The target is a bacterial Knr4/Smi1-like domain-containing protein.

Target sequence: MSIQALFPRARLAPPATEQAIAAAEATLGVRFPAQLRRFYLECDGFREDRGNAKYLLSLAEPDSVGSLVATTRFYWEEWPGFFPELDFRPFVFFGFSGGDDVWAIDWSRGDRIIRYHHHLGAEYEVAGRDILEVWRADYAQ

Starting minibinder sequence: MKTKEEVYEIMLEAYRNGIPITFDAYLNLVGVYDENSDEFYEALLEKREDTRKALRELKKEKEEEQ

Predicted complex (target, then binder):
């Protein structure tokens, strides 16, 4: 079942290369979970034309705010200065959505899908274990 | 109506006081209301960039005060 069929309002950028995935992994010192890797092998960027739109952060331009690498480094290294209780390692921040939510996957603990509401301080939500299921379910919210 | 510089200064001051700006507040400051638009996505990226800039500026301020 294709991502486009599951998300008919999505605009998909061209797939990431294996090399781009490996470079992001090396830069962050992580291994992407299989589901995240499969997502990038179908598209290196995903954005929707709808309310509560979902956005997949690109692996390209790792210094850009629109990239997975920059976003992940920001939440590991800079944002916790605001909330000293936060520890986001080893979350990989792959997306964002309306309402200033950021989405991560915990690559070390059974592919937990994390939703962090930017203004809630140290609290985050475990939303499920499958990115595409979680994102489709979130539209009802 | 606020300029880009005025919006950034509002964000910088909020972060200086330990208060994150929500995206809804940011959208009101910049006047973007159509959630199904490219302008909405651009505003989201702009807010994220301005947040990074503000936090880096505040970090520099702390380091120079030492």
């Amino acid at each position: 079942m294709s991502i486009q069929a599951l998300f008919p309002r999505a605009r998909l950028a061209p797939p990431a290369t294996e090399q781009a995935i490996a470079a992001a992994e090396a830069t962050l010192g992580v291994r992407f979970p299989a589901q995240l890797r499969r997502f990038y092998l179908e598209c290196d960027g995903f954005r929707e034309d709808r309310g509560n739109a979902k956005y997949l952060l690109s692996l390209a331009e790792p210094d850009s705010v629109g990239s997975l690498v920059a976003t992940t480094r920001f939440y590991w290294e800079e944002w916790p200065g605001f909330f000293p209780e936060l520890d986001f390692r080893p979350f990989v921040f792959f997306g964002f959505s309306g309402g200033d939510d950021v989405w991560a996957i915990d690559w070390s603990r059974g592919d937990r899908i994390i939703r962090y509401h930017h203004h809630l301080g140290a609290e985050y939500e475990v939303a499920g274990r499958d990115i595409l299921e979680v994102w489709r379910a979130d539209y009802a919210q | 109506m606020k300029t880009k510089e005025e919006v950034y200064e509002i964000m910088l001051e909020a972060y200086r006081n330990g208060i994150p700006i929500t995206f809804d507040a940011y959208l009101n400051l910049v006047g973007v209301y159509d959630e199904n638009s490219d302008e909405f996505y651009e505003a989201l990226l702009e807010k994220r960039e301005d947040t990074r800039k503000a936090l880096r500026e505040l970090k520099k301020e702390k380091e120079e005060e030492q």

All structures and binding outcomes described here were computed rather than measured.

## Mutant 1: Tyr41Glu

Binder Tyr41, in helix 3, lay against target Arg47 and Tyr55 and was changed to glutamate. Built from the starting design, this mutant was predicted to be a far weaker binder and was discarded. It could not be placed reliably on the target, suggesting that a possible charge pair with target Arg47 was no replacement for the ring's packing.

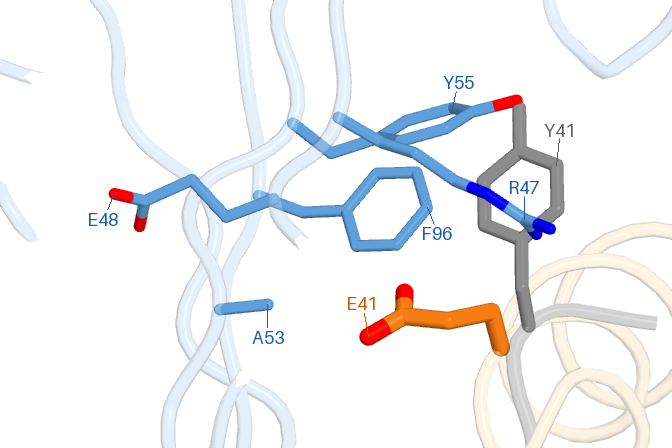
Tyr41Glu, with the old side chain in gray, the new one in orange and target residues, including Arg47 and Tyr55, in blue. In every panel, a dashed line is a polar contact in that particular model; the discussion ignores those that don't recur across predictions.

## Mutant 2: Lys47Tyr

Tyrosine replaced binder Lys47, which formed a salt bridge from helix 3 to target Asp100. The change tightened the predicted hold, and this became the best design so far. The tyrosine only grazed target Gly99, Asp100 and His118, but binder Phe23 gained packing against target Gly99 and a backbone hydrogen bond to Asp100. The benefit may have come from better seating against this target loop.

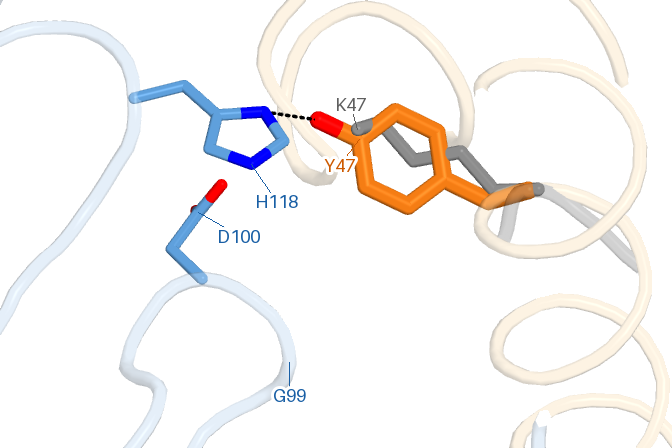
Lys47Tyr beside target Gly99, Asp100 and His118.

## Mutant 3: Arg52Leu

Binder Arg52, in helix 3, hydrogen-bonded to the backbone of target Asp63 and rested on Val65 and Phe74. Once leucine took its place, the design was predicted to bind more loosely, so arginine stayed. Leucine met target Glu78 instead, probably lacking the reach and polar tip that the original contacts required.

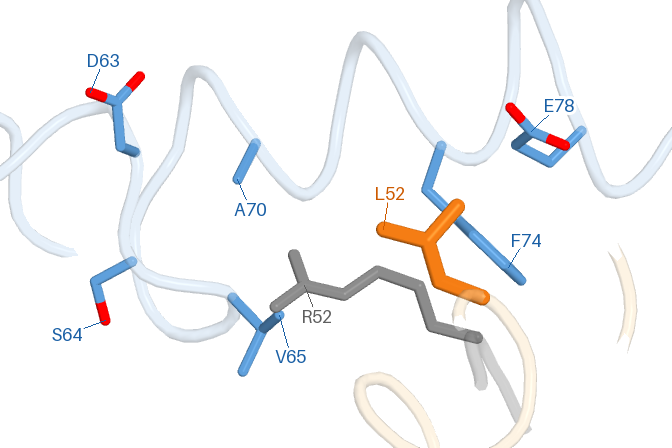
Arg52Leu with target Asp63, Val65, Phe74 and Glu78.

## Mutant 4: Asp38Trp and Arg48Tyr

In binder helix 3, Asp38 formed salt bridges with target Arg11 and Arg47. Binder Arg48 touched target Val65 and Phe96 and hydrogen-bonded to Tyr75 and the Gly99 backbone. Under Asp38Trp and Arg48Tyr, predicted binding was worse, and neither was kept. Tryptophan leaned on target Arg47, while tyrosine contacted target Val65, Phe74, Tyr75 and Phe96. The lost salt bridges were a plausible cause, although the substitutions were not tested separately.

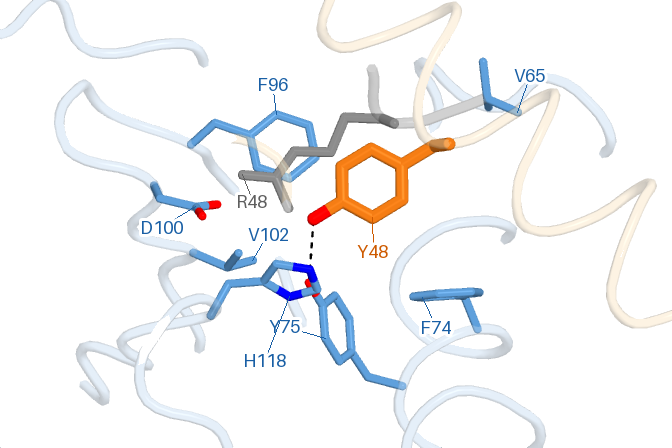
Arg48Tyr among target Val65, Phe74, Tyr75 and Phe96.

## Mutant 5: Arg56Lys

Binder Arg56, in helix 3, lay along target Glu78 and formed a salt bridge with it. The Arg56Lys mutant was computed to be a weaker binder than the best design so far and was dropped. Lysine scarcely reached the glutamate, so arginine's length and broad charged group apparently mattered beyond charge alone.

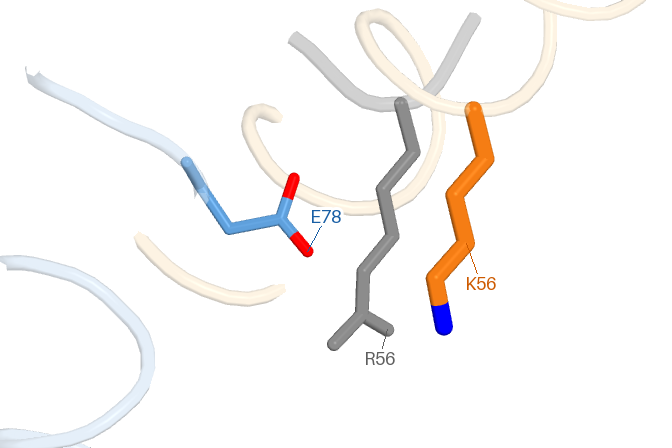
Arg56Lys next to target Glu78.

## Mutant 6: Leu45Asn and Glu49Val

Binder Leu45 and Glu49, a turn apart in helix 3, both touched target Val65. Changing them to asparagine and valine, respectively, greatly loosened the predicted hold, and the pair was rejected. No dependable complex emerged. Lost hydrophobic contact or a less stable helix could have been responsible, since both new residues are relatively poor helix formers.

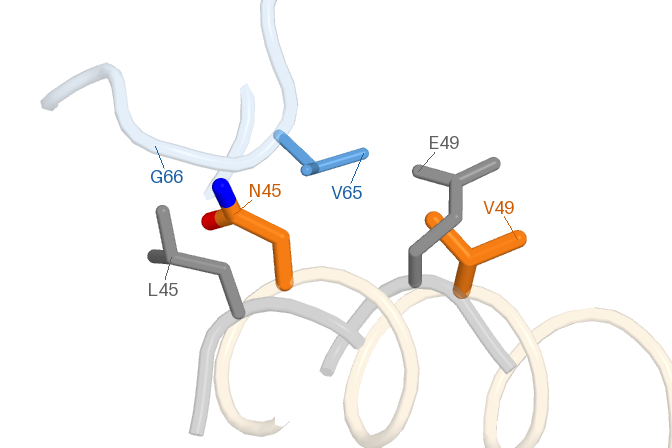
Leu45Asn and Glu49Val near target Val65 and Gly66.

## Mutant 7: Asp24Asn

Binder Asp24, in helix 2, sat near the like charge of target Asp100. With asparagine there, the design was expected to bind more loosely, so aspartate remained. Asparagine made no consistent target contact. Removing a repulsion would ordinarily help, and the contacts did not explain this result.

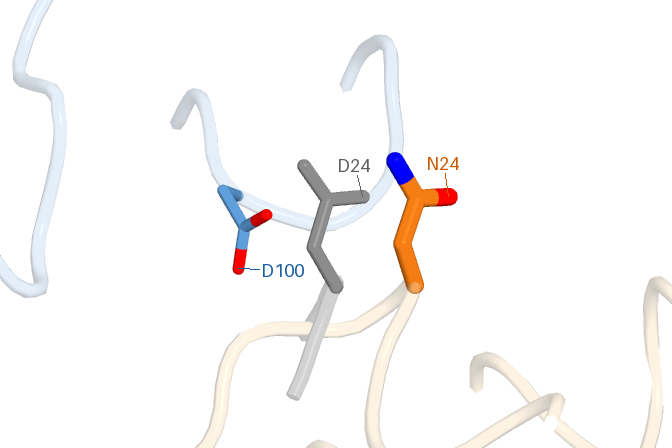
Asp24Asn near target Asp100.

## Mutant 8: Phe23Lys

Binder Phe23, in helix 2, rested against target Gly99 and made a backbone hydrogen bond to Asp100. Under Phe23Lys, predicted binding was far worse, and the substitution was discarded. The binder's position became uncertain, perhaps because a flexible, charged chain could not cover the glycine as a flat ring did.

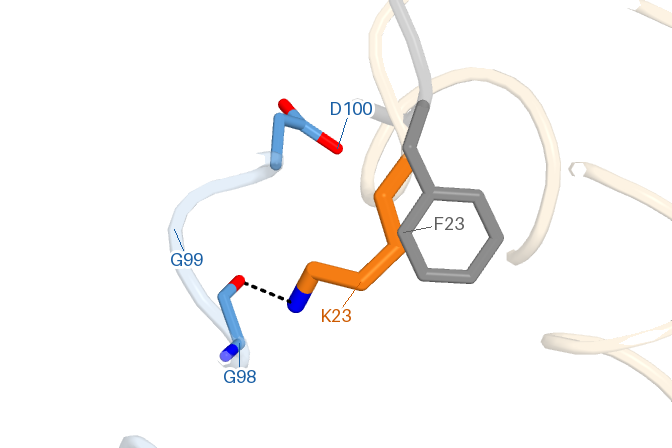
Phe23Lys beside target Gly98, Gly99 and Asp100.

## Mutant 9: Leu44Trp

Binder Leu44, in helix 3, fitted against target Tyr55 and Gly99. Built from the best design so far, Leu44Trp was predicted to be much the weaker binder and was set aside. No convincing bound arrangement was found, and the site probably lacked room for tryptophan.

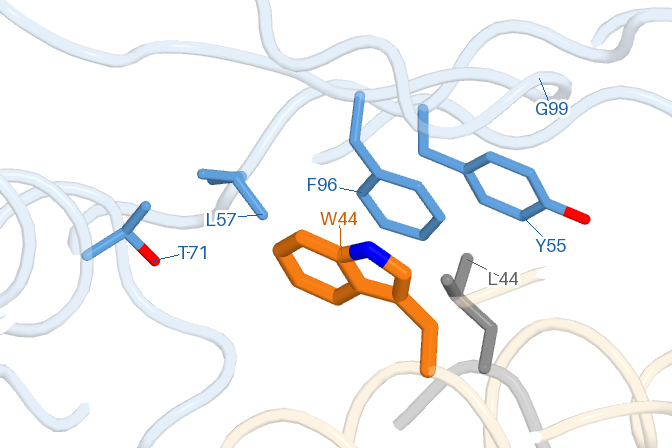
Leu44Trp with target Tyr55, Phe96 and Gly99.

## Mutant 10: Asn36Glu and Phe40Tyr

Binder loop residue Asn36 hydrogen-bonded to the backbone of target Arg50, while binder Phe40, in helix 3, brushed target Tyr55. They became glutamate and tyrosine, respectively. The modelled hold tightened, and both were carried forward. Glutamate formed a salt bridge with target Arg9 and touched Asp49, whereas the tyrosine's contact remained marginal. The salt bridge was the most visible difference, but neither substitution could be credited alone.

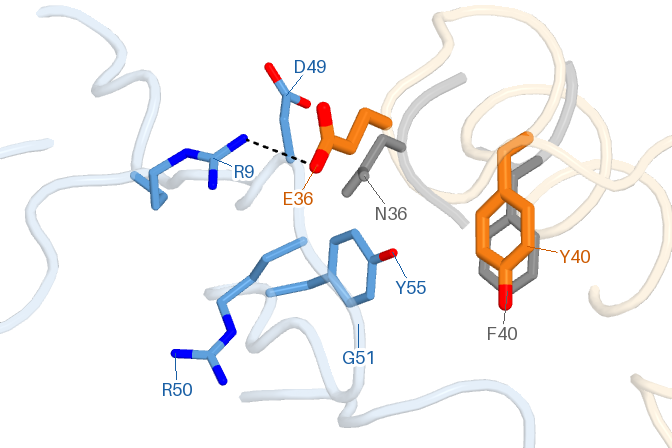
Asn36Glu and Phe40Tyr with target Arg9, Asp49, Arg50 and Tyr55.

## Mutant 11: Asp38Thr

Binder Asp38 still paired with target Arg11 and Arg47. Once threonine was introduced, the design was predicted to bind more loosely, and aspartate was retained. Threonine found no lasting partner, which suggested that this basic patch favored a negative charge.

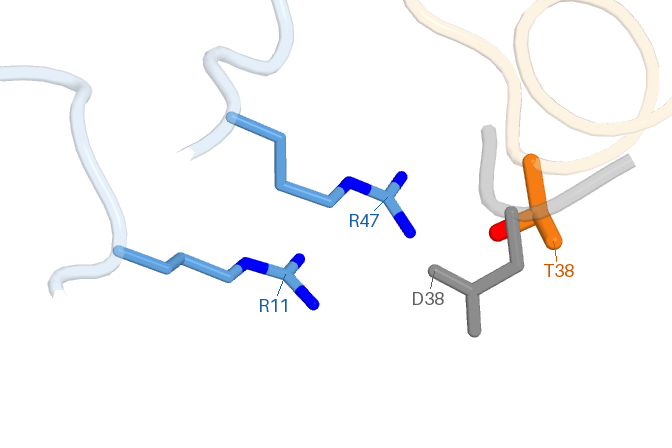
Asp38Thr facing target Arg11 and Arg47.

## Mutant 12: Arg48Val

Binder Arg48 contacted target Val65 and Phe96 and hydrogen-bonded to Tyr75, His118 and the Gly99 backbone. Under Arg48Val, computed binding was essentially unaffected, and the best design so far kept arginine. Of those partners, valine retained only Phe96. Either the hydrogen bonds added little net benefit, or new contacts from binder Glu35 to target Arg50 and Gly51 compensated.

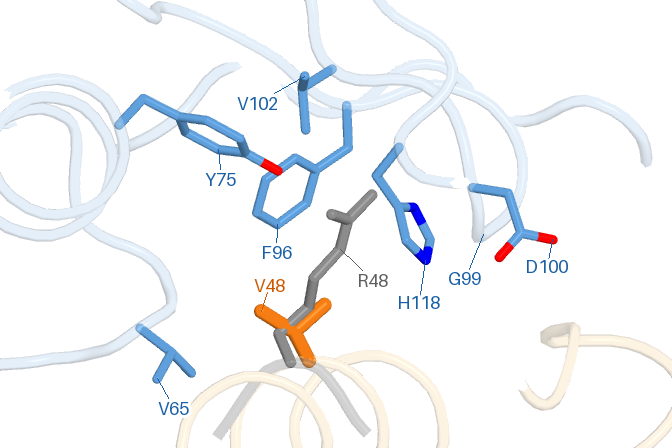
Arg48Val among target Val65, Tyr75, Phe96, Gly99 and His118.

## Mutant 13: Leu55Val

Binder Leu55, in helix 3, sat against the target's aromatic Phe74, Trp79 and Phe82. The Leu55Val mutant was predicted to be the stronger binder and became the best design so far. Valine kept target Phe74 and Trp79 and exchanged Phe82 for Glu78. Its smaller hydrophobic side chain may have fitted more comfortably against this helical surface.

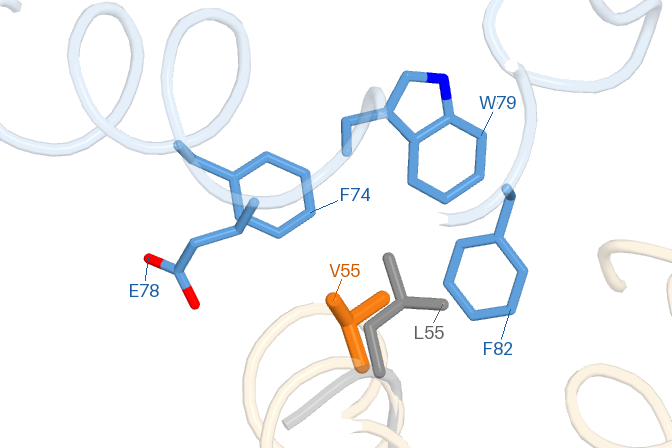
Leu55Val with target Phe74, Glu78, Trp79 and Phe82.

## Mutant 14: Glu36Lys and Tyr40Met

Binder Glu36 paired with target Arg9 and touched Asp49, while binder Tyr40 skimmed target Tyr55. Changing them to lysine and methionine, respectively, loosened the predicted hold, and neither was adopted. Lysine still touched target Asp49 but brought positive charge near Arg9, and methionine made no stable contact. Repulsion, loss of the ring or both could have contributed.

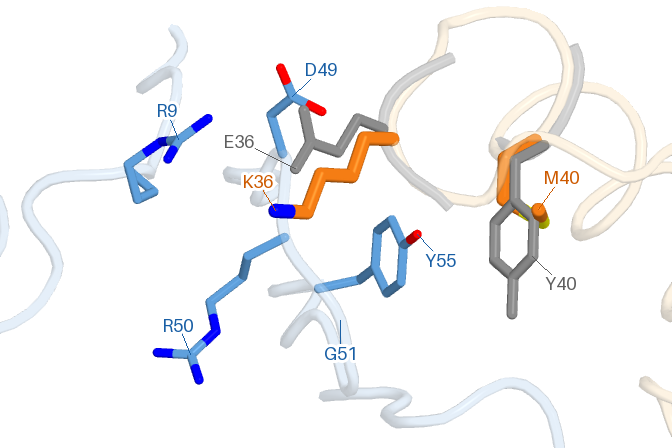
Glu36Lys and Tyr40Met near target Arg9, Asp49 and Tyr55.

## Mutant 15: Arg48Leu and Glu49Pro

Binder Arg48 and Glu49 both met target Val65, and the arginine also engaged target Phe96 and Tyr75. With Arg48Leu and Glu49Pro in place, the design was expected to bind far more loosely and was rejected. Its placement on the target was unreliable. Proline disrupting helix 3 was the likelier cause, since valine had been tolerated at position 48, but its effect was not isolated.

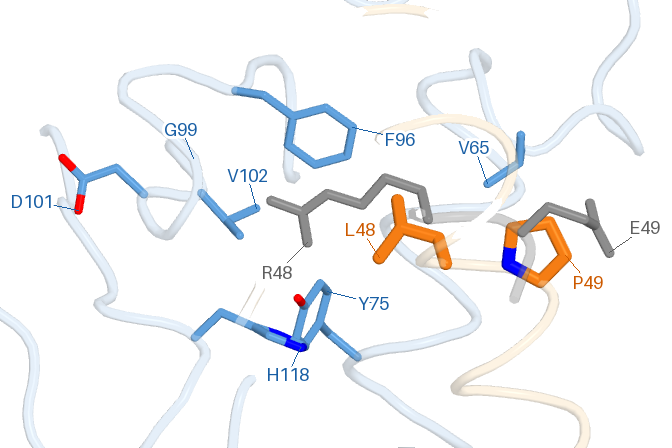
Arg48Leu and Glu49Pro with target Val65, Tyr75 and Phe96.

## Mutant 16: Asp38Gln

Glutamine replaced binder Asp38, the partner of target Arg11 and Arg47. Under this substitution, modelled binding was worse, so aspartate stayed. Glutamine hydrogen-bonded to target Arg47, but the salt bridges were gone. As with threonine, neutral polarity seemed an inadequate replacement for charge.

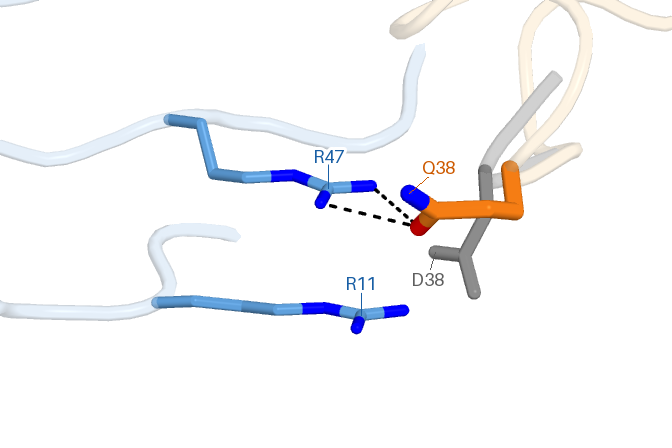
Asp38Gln beside target Arg11 and Arg47.

## Mutant 17: Glu36Asn and Arg48Val

Binder Glu36 contacted target Arg9 and Asp49, and binder Arg48 contacted target Val65, Tyr75 and Phe96. The mutant combining Glu36Asn and Arg48Val was predicted to be neither appreciably stronger nor weaker than the best design so far, and was not adopted. Asparagine kept only target Asp49, and valine only Phe96. The salt bridge to target Arg9 thus appeared dispensable here, a caution against crediting it for the gain in mutant 10.

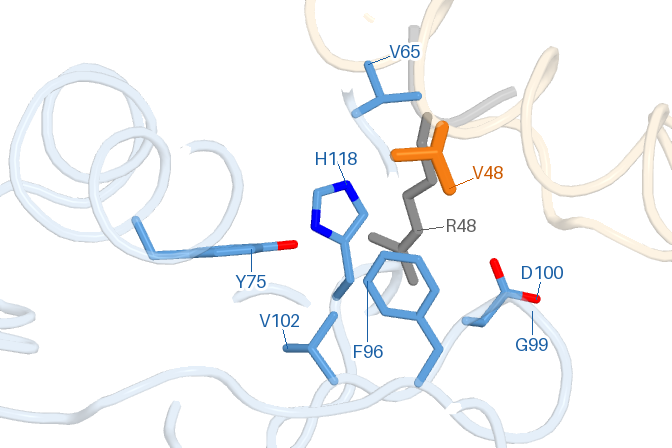
Arg48Val near target Val65, Tyr75 and Phe96.

## The final design

The overall best design carried Asn36Glu, Phe40Tyr, Lys47Tyr and Leu55Val. It was predicted to bind far better than the starting design, through a confidently modelled interface in which binder Tyr47 hydrogen-bonded to target Asp100.

Final sequence: MKTKEEVYEIMLEAYRNGIPITFDAYLNLVGVYDEESDEYYEALLEYREDTRKAVRELKKEKEEEQ

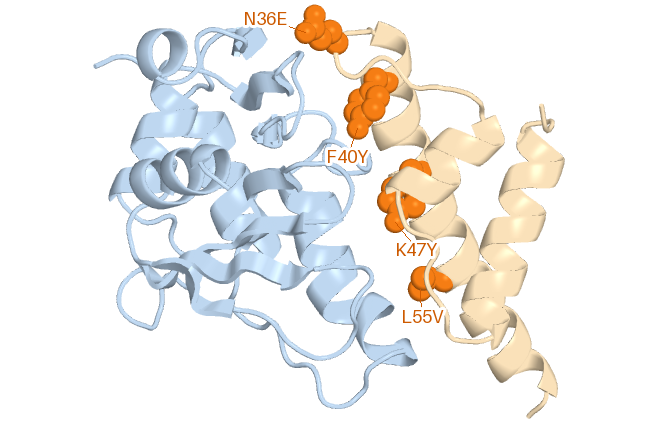
The final complex, with the target in pale blue, the binder in pale orange and side chains that differ from the start as orange spheres.

## What the target wants from a binder

The predictions favored an interface carried mainly by binder helix 3, supported by an aromatic Phe23 against target Gly99. Packing was best served by binder Tyr41 against target Arg47 and Tyr55, a medium-sized Leu44 against target Tyr55 and Gly99, and a compact Val55 against target Phe74 and Trp79. Tyrosine was preferred to lysine at binder position 47, even at the cost of a salt bridge.

Among charged binder residues, the predictions favored Asp38 facing target Arg11 and Arg47, and long arginines at positions 52 and 56 reaching the target's Asp63 backbone and Glu78, respectively. Binder Glu36 and Tyr40 were favored as a pair, while position 48 tolerated valine despite losing hydrogen bonds.

The predictions argued against charged replacements for the rings at binder positions 23 and 41, extra bulk at 44, and neutral residues at 24 or 38. They also disfavored the paired changes that put lysine near target Arg9 or poor helix formers opposite target Val65.